Redesigning an antibody against a bacterial PARCEL domain protein

A loop phenylalanine stood out among the many polar side chains at the site studied here, on a bacterial PARCEL domain-containing protein. The binder was an antibody Fv. All structures and binding effects described below were predicted by computation, and none was measured in a laboratory.

Target sequence: MFKGAKTFSQPLNNWNTSNVTNMEYMFYGAKNFNQPIGNWNTSNVTNMEHMFDDAVSFNQDLSKWNTSKVINKHNQNIGFVNPNWKPKHQPQFNK

Starting Fv: VH: QVQLVQSGAEVKKPGSSVKVSCKASGGFSDGARLSWVRQAPGQGLEWMGGIGMLTGNTNYAQKFQGRVTITADESSAYMELSSLRSEDTAVYYCATSDFRRGGTAFDYWGQGTLVTVSS VL: DIQMTQSPSTLSASVGDRVTITCRASQNILSIFAWYQQKPGKAPNLLIYKADILYTGVPSRFSGSGSGTEFTLTISSLQPDDLATYYCQQIRYGYTFGQGTKVEVK

A model of the two together, with the target as the first chain:
């Protein structure tokens, strides 16, 4: 289980996420974070709870993230997000 | 445990503003959000807006956008409603959420502040 | 912009009855949803969060179910202390309360 790691001070486009299973709280309170992480491999992630809570600047398009292993409905609340981040660009849990 | 104590009842004239305060005993945690919810006499609950205690980020219900301002410090939050009308007569509650307790739901509520708007 | 519709608006039941209140969302809200109880003259109290998790200290006769657009609050055996108005709430797209369900004990 991986939780609470602060990674926004590094370029994240090269980070290999293919083995990551837990993204809970990853960008909690990351006030200035807005890196283009839409290309991350999320196929093994099981928990995204509060991942973007109070990440008040984040608005990248994550609609293509694989959420198929986020099956526990309680793990799908990504938190209180940037109000300008359109729902259609957020991770989709319509399965 | 959190105890929220609100400022006292207000009587206001149409066109004026009101500012209601909400103090948390022992201050707010860094995971807290504070919201304002009102209830007109005999009516249901209506969310007005809120503020994240860590970042100070605010969000407002569309109905109140432009008339409501929410601010906070370490131990208190404030809601100011401007251009008051008679339909703004209501009890105004502050309520908190904390992702460590009840997720994003409101688990602690202030006692309410009656604001009466009359000519 | 999202609507939450409760039914019924009022219900009357006897002590010991099973009581069911439903809430429908105009859009999919996953399970980012809560139930509150409000007694006359008092602030609301949280009963259920994440659609089906009982809040600390709430009696076990209360339960919640549902996801997506349709949610249910159940009181398995109504007690006199349960005389109140009950509100549902969606939390995915801001915060929206249902209009309330007043429960009366006959």
């Amino acid at each position: 289980m991986f939780k609470g790691a602060k990674t926004f001070s590094q370029p994240l486009n090269n980070w290999n996420t293919s083995n990551v299973t837990n993204m809970e709280y990853m960008f909690y309170g990351a006030k200035n974070f807005n890196q283009p992480i839409g290309n991350w491999n999320t196929s093994n992630v099981t928990n995204m709870e509060h991942m973007f809570d109070d990440a008040v600047s984040f608005n990248q398009d994550l609609s293509k993230w694989n959420t198929s292993k986020v099956i526990n409905k309680h793990n799908q609340n990504i938190g209180f997000v940037n109000p300008n981040w359109k729902p259609k660009h957020q991770p989709q849990f319509n399965k | 445990q959190v105890q929220l104590v609100q400022s006292g009842a207000e009587v206001k004239k149409p066109g004026s503003s009101v500012k209601v305060s909400c103090k948390a005993s022992g201050g707010f945690s860094d995971g807290a959000r504070l919201s304002w919810v009102r209830q007109a006499p005999g009516q249901g609950l209506e969310w007005m807006g809120g503020i994240g205690m860590l970042t100070g980020n605010t969000n407002y219900a569309q109905k109140f956008q432009g008339r409501v301002t929410i601010t906070a410090d370490e131990s208190s939050a404030y809601m100011e409603l401007s251009s008051l009308r008679s339909e703004d007569t209501a009890v105004y509650y502050c309520a908190t959420s904390d992702f460590r307790r009840g997720g994003t739901a409101f688990d602690y509520w202030g006692q309410g502040t009656l604001v009466t708007v009359s000519s | 912009d999202i609507q939450m519709t409760q039914s019924p608006s009022t219900l009357s039941a006897s002590v010991g009855d099973r009581v069911t209140i439903t809430c429908r969302a105009s859009q999919n809200i996953l399970s980012i949803f809560a139930w509150y109880q409000q007694k006359p003259g008092k602030a609301p109290n949280l009963l259920i969060y994440k659609a089906d998790i009982l809040y600390t200290g709430v009696p076990s006769r209360f339960s919640g179910s549902g996801s997506g657009t349709e949610f249910t609050l159940t009181i398995s055996s109504l007690q006199p202390d349960d005389l109140a108005t009950y509100y549902c709430q969606q939390i995915r797209y801001g915060y929206t309360f249902g209009q309330g369900t007043k429960v009366e004990v006959k």

Numbering runs sequentially along each chain, without an antibody numbering scheme. Binder residues are labelled heavy or light, and the others, including that phenylalanine, F80, belong to the target. Each mutant was compared with the baseline, the best design up to that point.

The first mutant was heavy R33I + light I53Y. Heavy R33, in CDR-H1, formed a salt bridge with D54 and lay against F80, while light I53, in CDR-L2, touched H74. The pair was predicted to be highly detrimental to binding. No reliable complex emerged. Loss of the charge pair was a plausible cause, although the two mutations could not be separated.

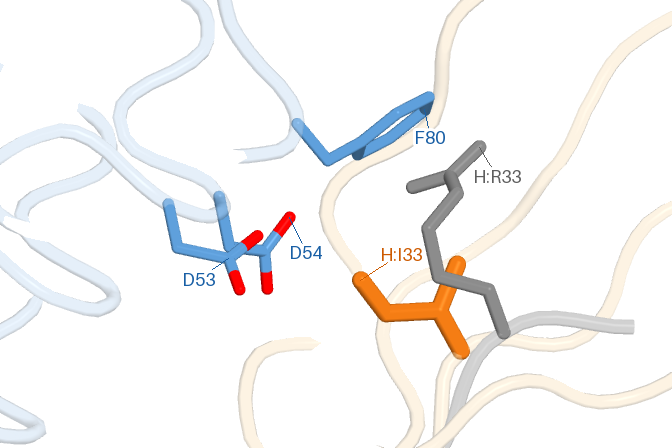
Heavy R33I near target D53, D54 and F80, with the old side chain gray, the new one orange and target residues blue. In every panel, a dashed line is a polar contact in that particular model; the description keeps to bonds found in a majority of the models.

Light S31L enlarged a CDR-L1 serine resting against K73. In the prediction, the antibody ended up binding worse. The leucine still met K73, but the antibody shifted, gaining contacts through heavy N57 while losing hydrogen bonds to H74 and N77 and a contact with Y28. Leucine was probably too bulky for the original arrangement.

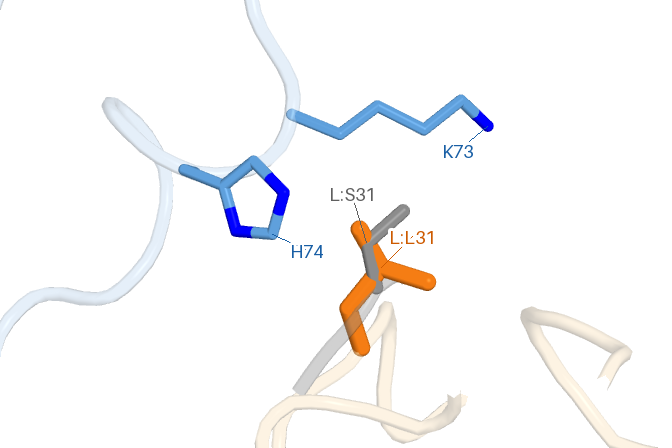
Light S31L beside target K73 and H74.

Light I32L + D52H altered a CDR-L1 isoleucine touching N77 and a CDR-L2 aspartate that paired with K73 and hydrogen-bonded to H74. If these mutations were made, binding would be expected to suffer severely. The antibody could not be placed with confidence, perhaps because histidine lacked the negative charge that complemented K73, or because leucine fitted differently.

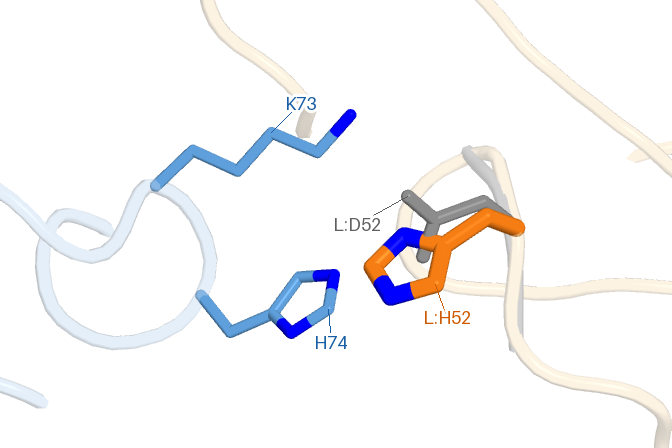
Light D52H, overlaid on the baseline pose, beside target K73 and H74.

Light S31A removed the hydroxyl from the serine next to K73. Owing to this mutation, the modelled complex strengthened, and the mutant became the baseline. Alanine kept the same contact. Taken with the leucine result, this suggested that a small nonpolar group suited the space beside the lysine.

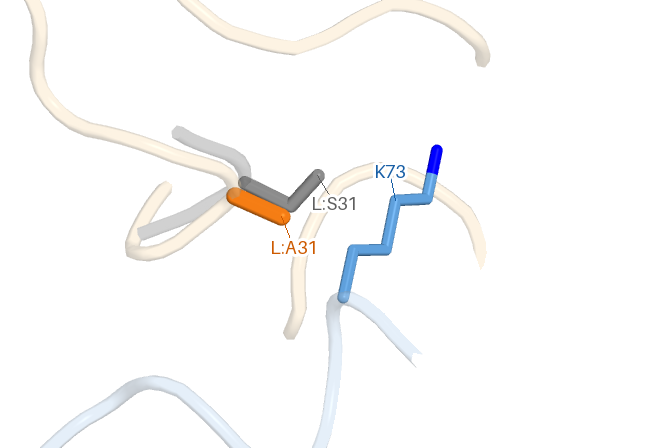
Light S31A beside target K73.

Heavy D30E + light A31S lengthened a CDR-H1 aspartate that had a backbone hydrogen bond with Y28, and restored serine against K73. The combination was computed to be detrimental to binding. Both contacts survived, so they offered no explanation, though undoing the favorable alanine probably contributed.

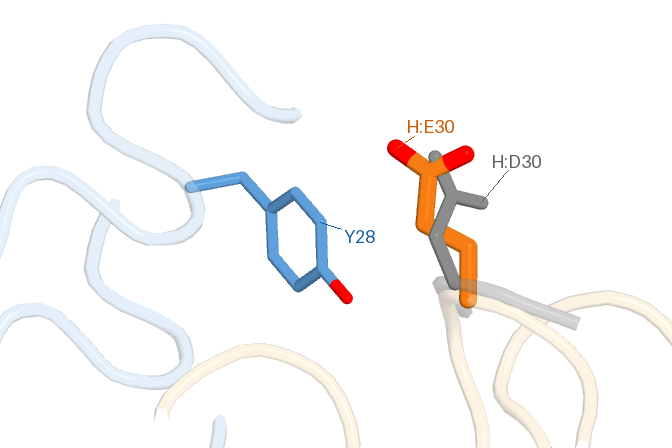
Heavy D30E beside target Y28.

Heavy N57I + light I53L changed a CDR-H2 asparagine touching V56 and the isoleucine against H74. The antibody ended up with better predicted binding, and both mutations were carried forward. Heavy I57 contacted D54 as well as V56, and light L53 stayed on H74, although heavy T55 lost contact with G29. A hydrophobic neighbor for V56 may have helped, but neither mutation was tested alone.

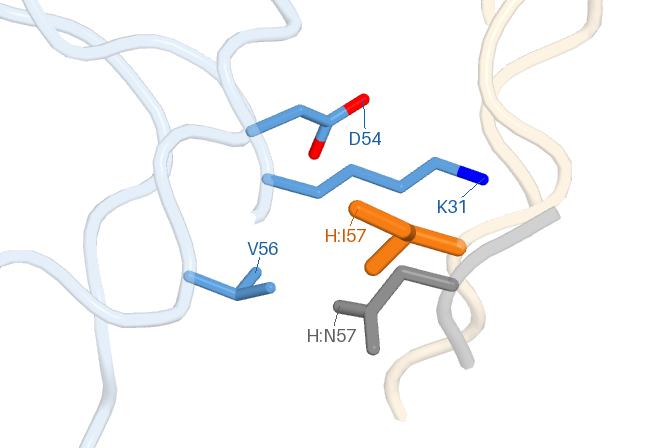
Heavy N57I near target K31, D54 and V56.

Heavy L54Y replaced a CDR-H2 leucine lying against Y28. Were this mutation made, binding would be expected to stay about the same, so the baseline stood. Tyrosine also met Y28, and its ring apparently offered no net advantage over leucine.

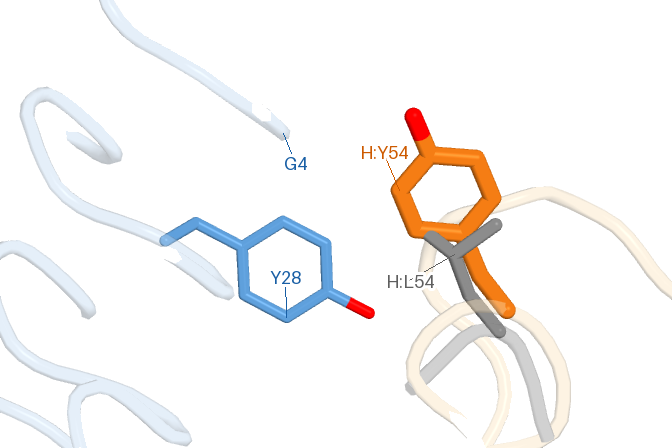
Heavy L54Y near target G4 and Y28.

Heavy F99Y + light I32L changed the CDR-H3 phenylalanine nestled among Y25, Y28 and H50, together with the isoleucine on N77. With these mutations, the modelled complex weakened greatly. Yet all those contacts persisted, and the tyrosine added a hydrogen bond to K3. The contacts did not explain the loss, which might have reflected the cost of burying a hydroxyl or leucine's different branching.

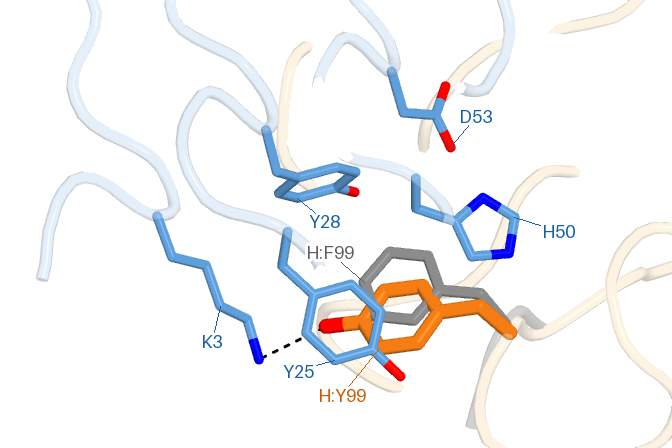
Heavy F99Y among target K3, Y25, Y28, H50 and D53.

Heavy S97Q + light I32V enlarged a CDR-H3 serine with no lasting target contact and shortened the isoleucine on N77. This pair was predicted to be strongly detrimental. Glutamine found no partner and valine still touched N77; light L30 reached Q76, but heavy D30 lost its hydrogen bond with Y28. Every mutant altering light I32 had fared much worse, hinting that its shape mattered, though a second mutation was always present.

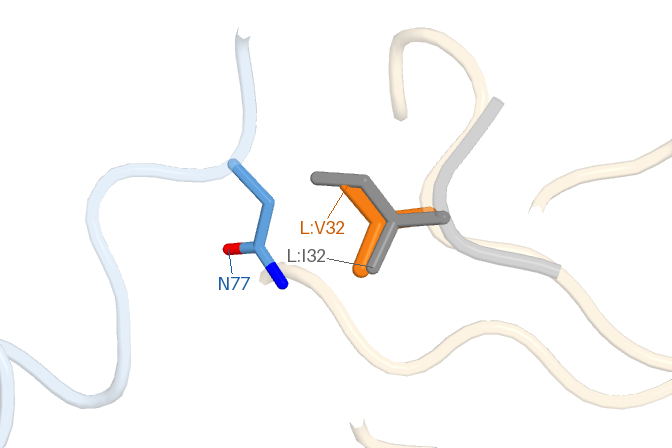
Light I32V beside target N77.

Heavy R33F + light I91M replaced the arginine contacting D54 and F80, and a CDR-L3 isoleucine also on F80. The antibody ended up binding far worse in the prediction. As with the earlier arginine replacement, no dependable binding geometry was found, suggesting that hydrophobic bulk could not substitute for the salt bridge.

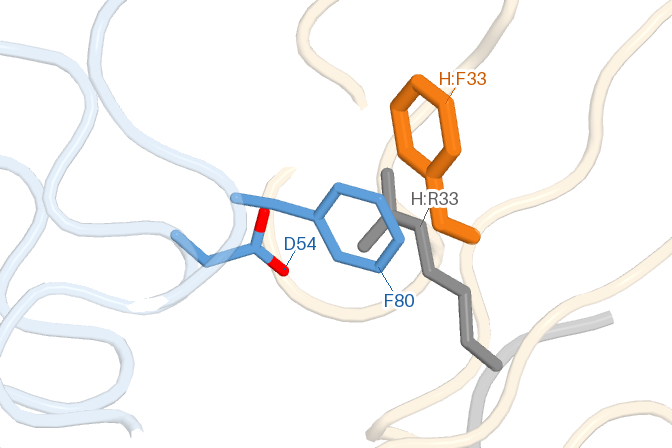
Heavy R33F near target D54 and F80.

Light I91Q + G94L changed that same isoleucine on F80 and a CDR-L3 glycine with no regular target contact. If both mutations were made, binding would be expected to improve, and this mutant became the baseline. Glutamine only grazed F80, but leucine now lay against it, and heavy R33 gained a second salt bridge, to D53. The loop seemed to cover the phenylalanine better from this new position.

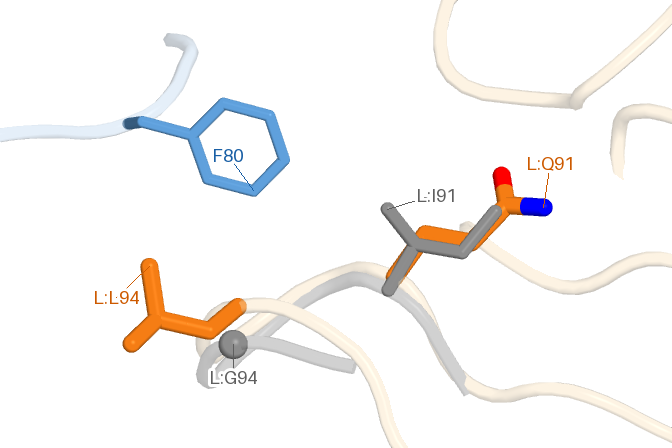
Light I91Q + G94L around target F80.

Heavy G31F + T104V replaced a CDR-H1 glycine that brushed Y28 and a CDR-H3 threonine now touching F80. The modelled complex remained about as strong as before, and neither mutation was kept. The phenylalanine reached K3 and Y25, whereas valine left F80 and only skimmed H50 and N77. Gains and losses may have cancelled.

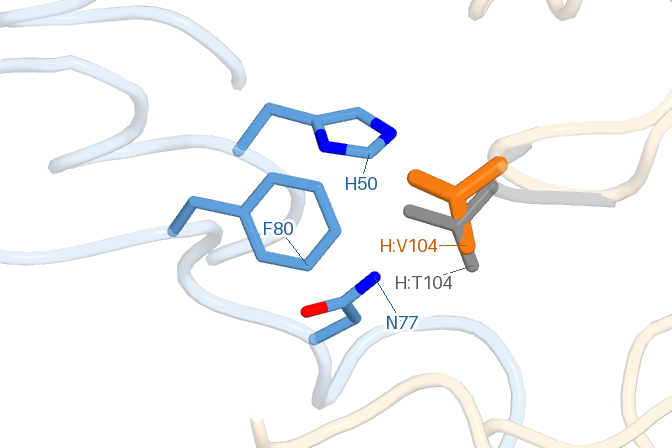
Heavy T104V near target H50, N77 and F80.

Light L53I + L94P exchanged the leucines on H74 and F80, respectively. Relative to the baseline, this was predicted to harm binding. Isoleucine held H74, but proline lost F80. Although heavy N59 and light Y93 picked up that ring, heavy T104 left it and the salt bridge to D53 disappeared. The substitute contacts apparently did not compensate.

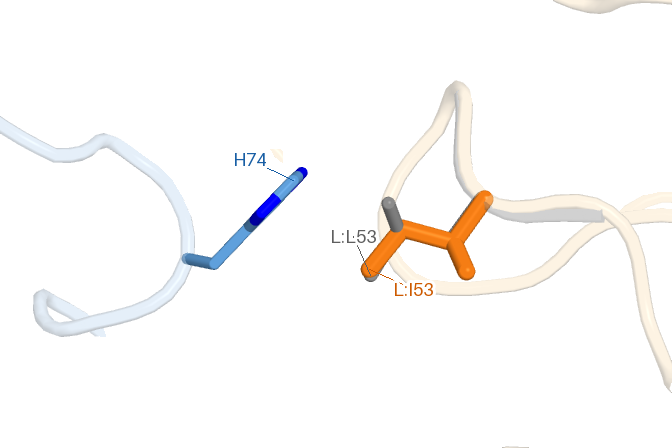
Light L53I beside target H74.

Light L53H + Y93F altered the leucine on H74 and a CDR-L3 tyrosine in marginal contact with P87, in a target helix. Here the computed binding ended up worse. Histidine scarcely reached H74, phenylalanine had no consistent partner, and contacts with H50, F80 and F93 were lost elsewhere. A polar ring may have covered H74 less well than leucine did.

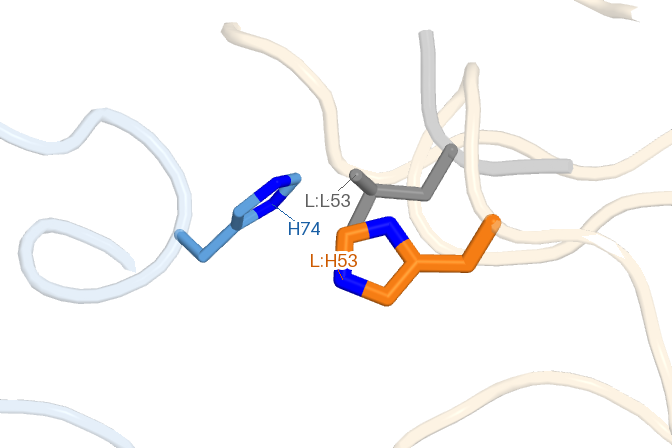
Light L53H beside target H74.

Light L53V + L94G trimmed the leucines touching H74 and F80. If this pair were introduced, binding would be expected to suffer. Valine retained H74, but glycine gave up F80, and the salt bridge to D53 again vanished. Since light Q91 was still present, the result suggested that light L94 helped sustain that arrangement.

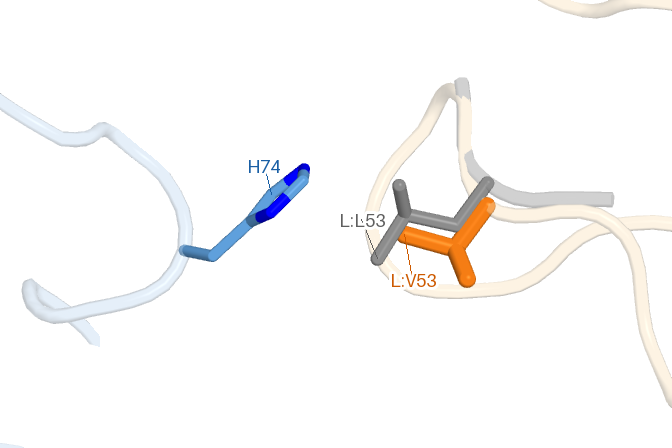
Light L53V beside target H74.

Light K50W replaced a CDR-L2 lysine that formed a salt bridge with E49 and met H74 through both packing and a backbone hydrogen bond. Owing to this single mutation, the modelled complex weakened sharply. Tryptophan preserved only the packing, and contacts with D53, F80 and F93 were lost elsewhere. The lysine's polar interactions probably helped position the whole antibody.

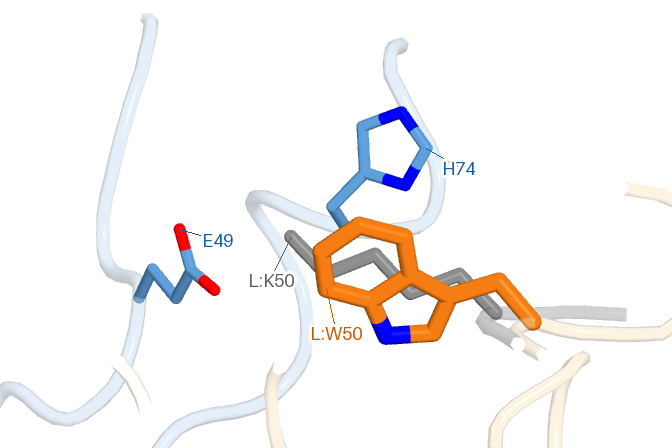
Light K50W near target E49 and H74.

The best design overall carried heavy N57I and light S31A + I53L + I91Q + G94L. It was predicted to bind far better than the starting antibody, with a confidently modelled interface.

Final Fv: VH: QVQLVQSGAEVKKPGSSVKVSCKASGGFSDGARLSWVRQAPGQGLEWMGGIGMLTGITNYAQKFQGRVTITADESSAYMELSSLRSEDTAVYYCATSDFRRGGTAFDYWGQGTLVTVSS VL: DIQMTQSPSTLSASVGDRVTITCRASQNILAIFAWYQQKPGKAPNLLIYKADLLYTGVPSRFSGSGSGTEFTLTISSLQPDDLATYYCQQQRYLYTFGQGTKVEVK

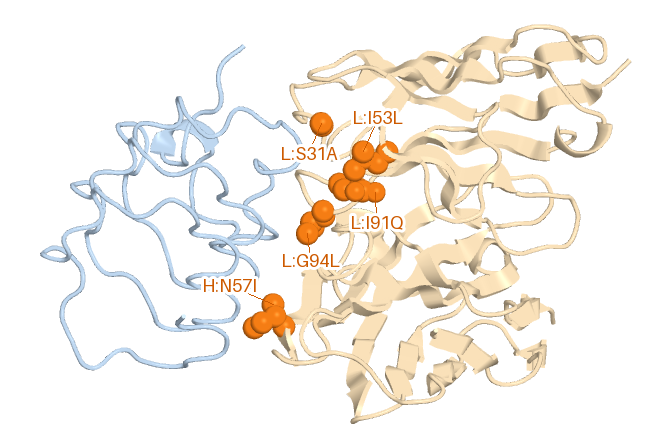
The final complex, with the target pale blue, the antibody pale orange and side chains that differ from the start as orange spheres.

For this target, the predictions favored positive charges facing its acidic loop residues: heavy R33 at D53 and D54, and light K50 at E49. Around these they favored aliphatic side chains, with light L94 on F80, light L53 on H74, heavy I57 on V56 and a small alanine at light 31 beside K73. They also supported keeping heavy F99 among Y25, Y28 and H50, light I32 on N77 and light D52 by H74. Among these positions, only light 31 and 50 were varied alone, so the other preferences were less certain. The changes to avoid were trading the charged anchors for hydrophobic bulk, crowding light 31, and taking the leucine away from F80.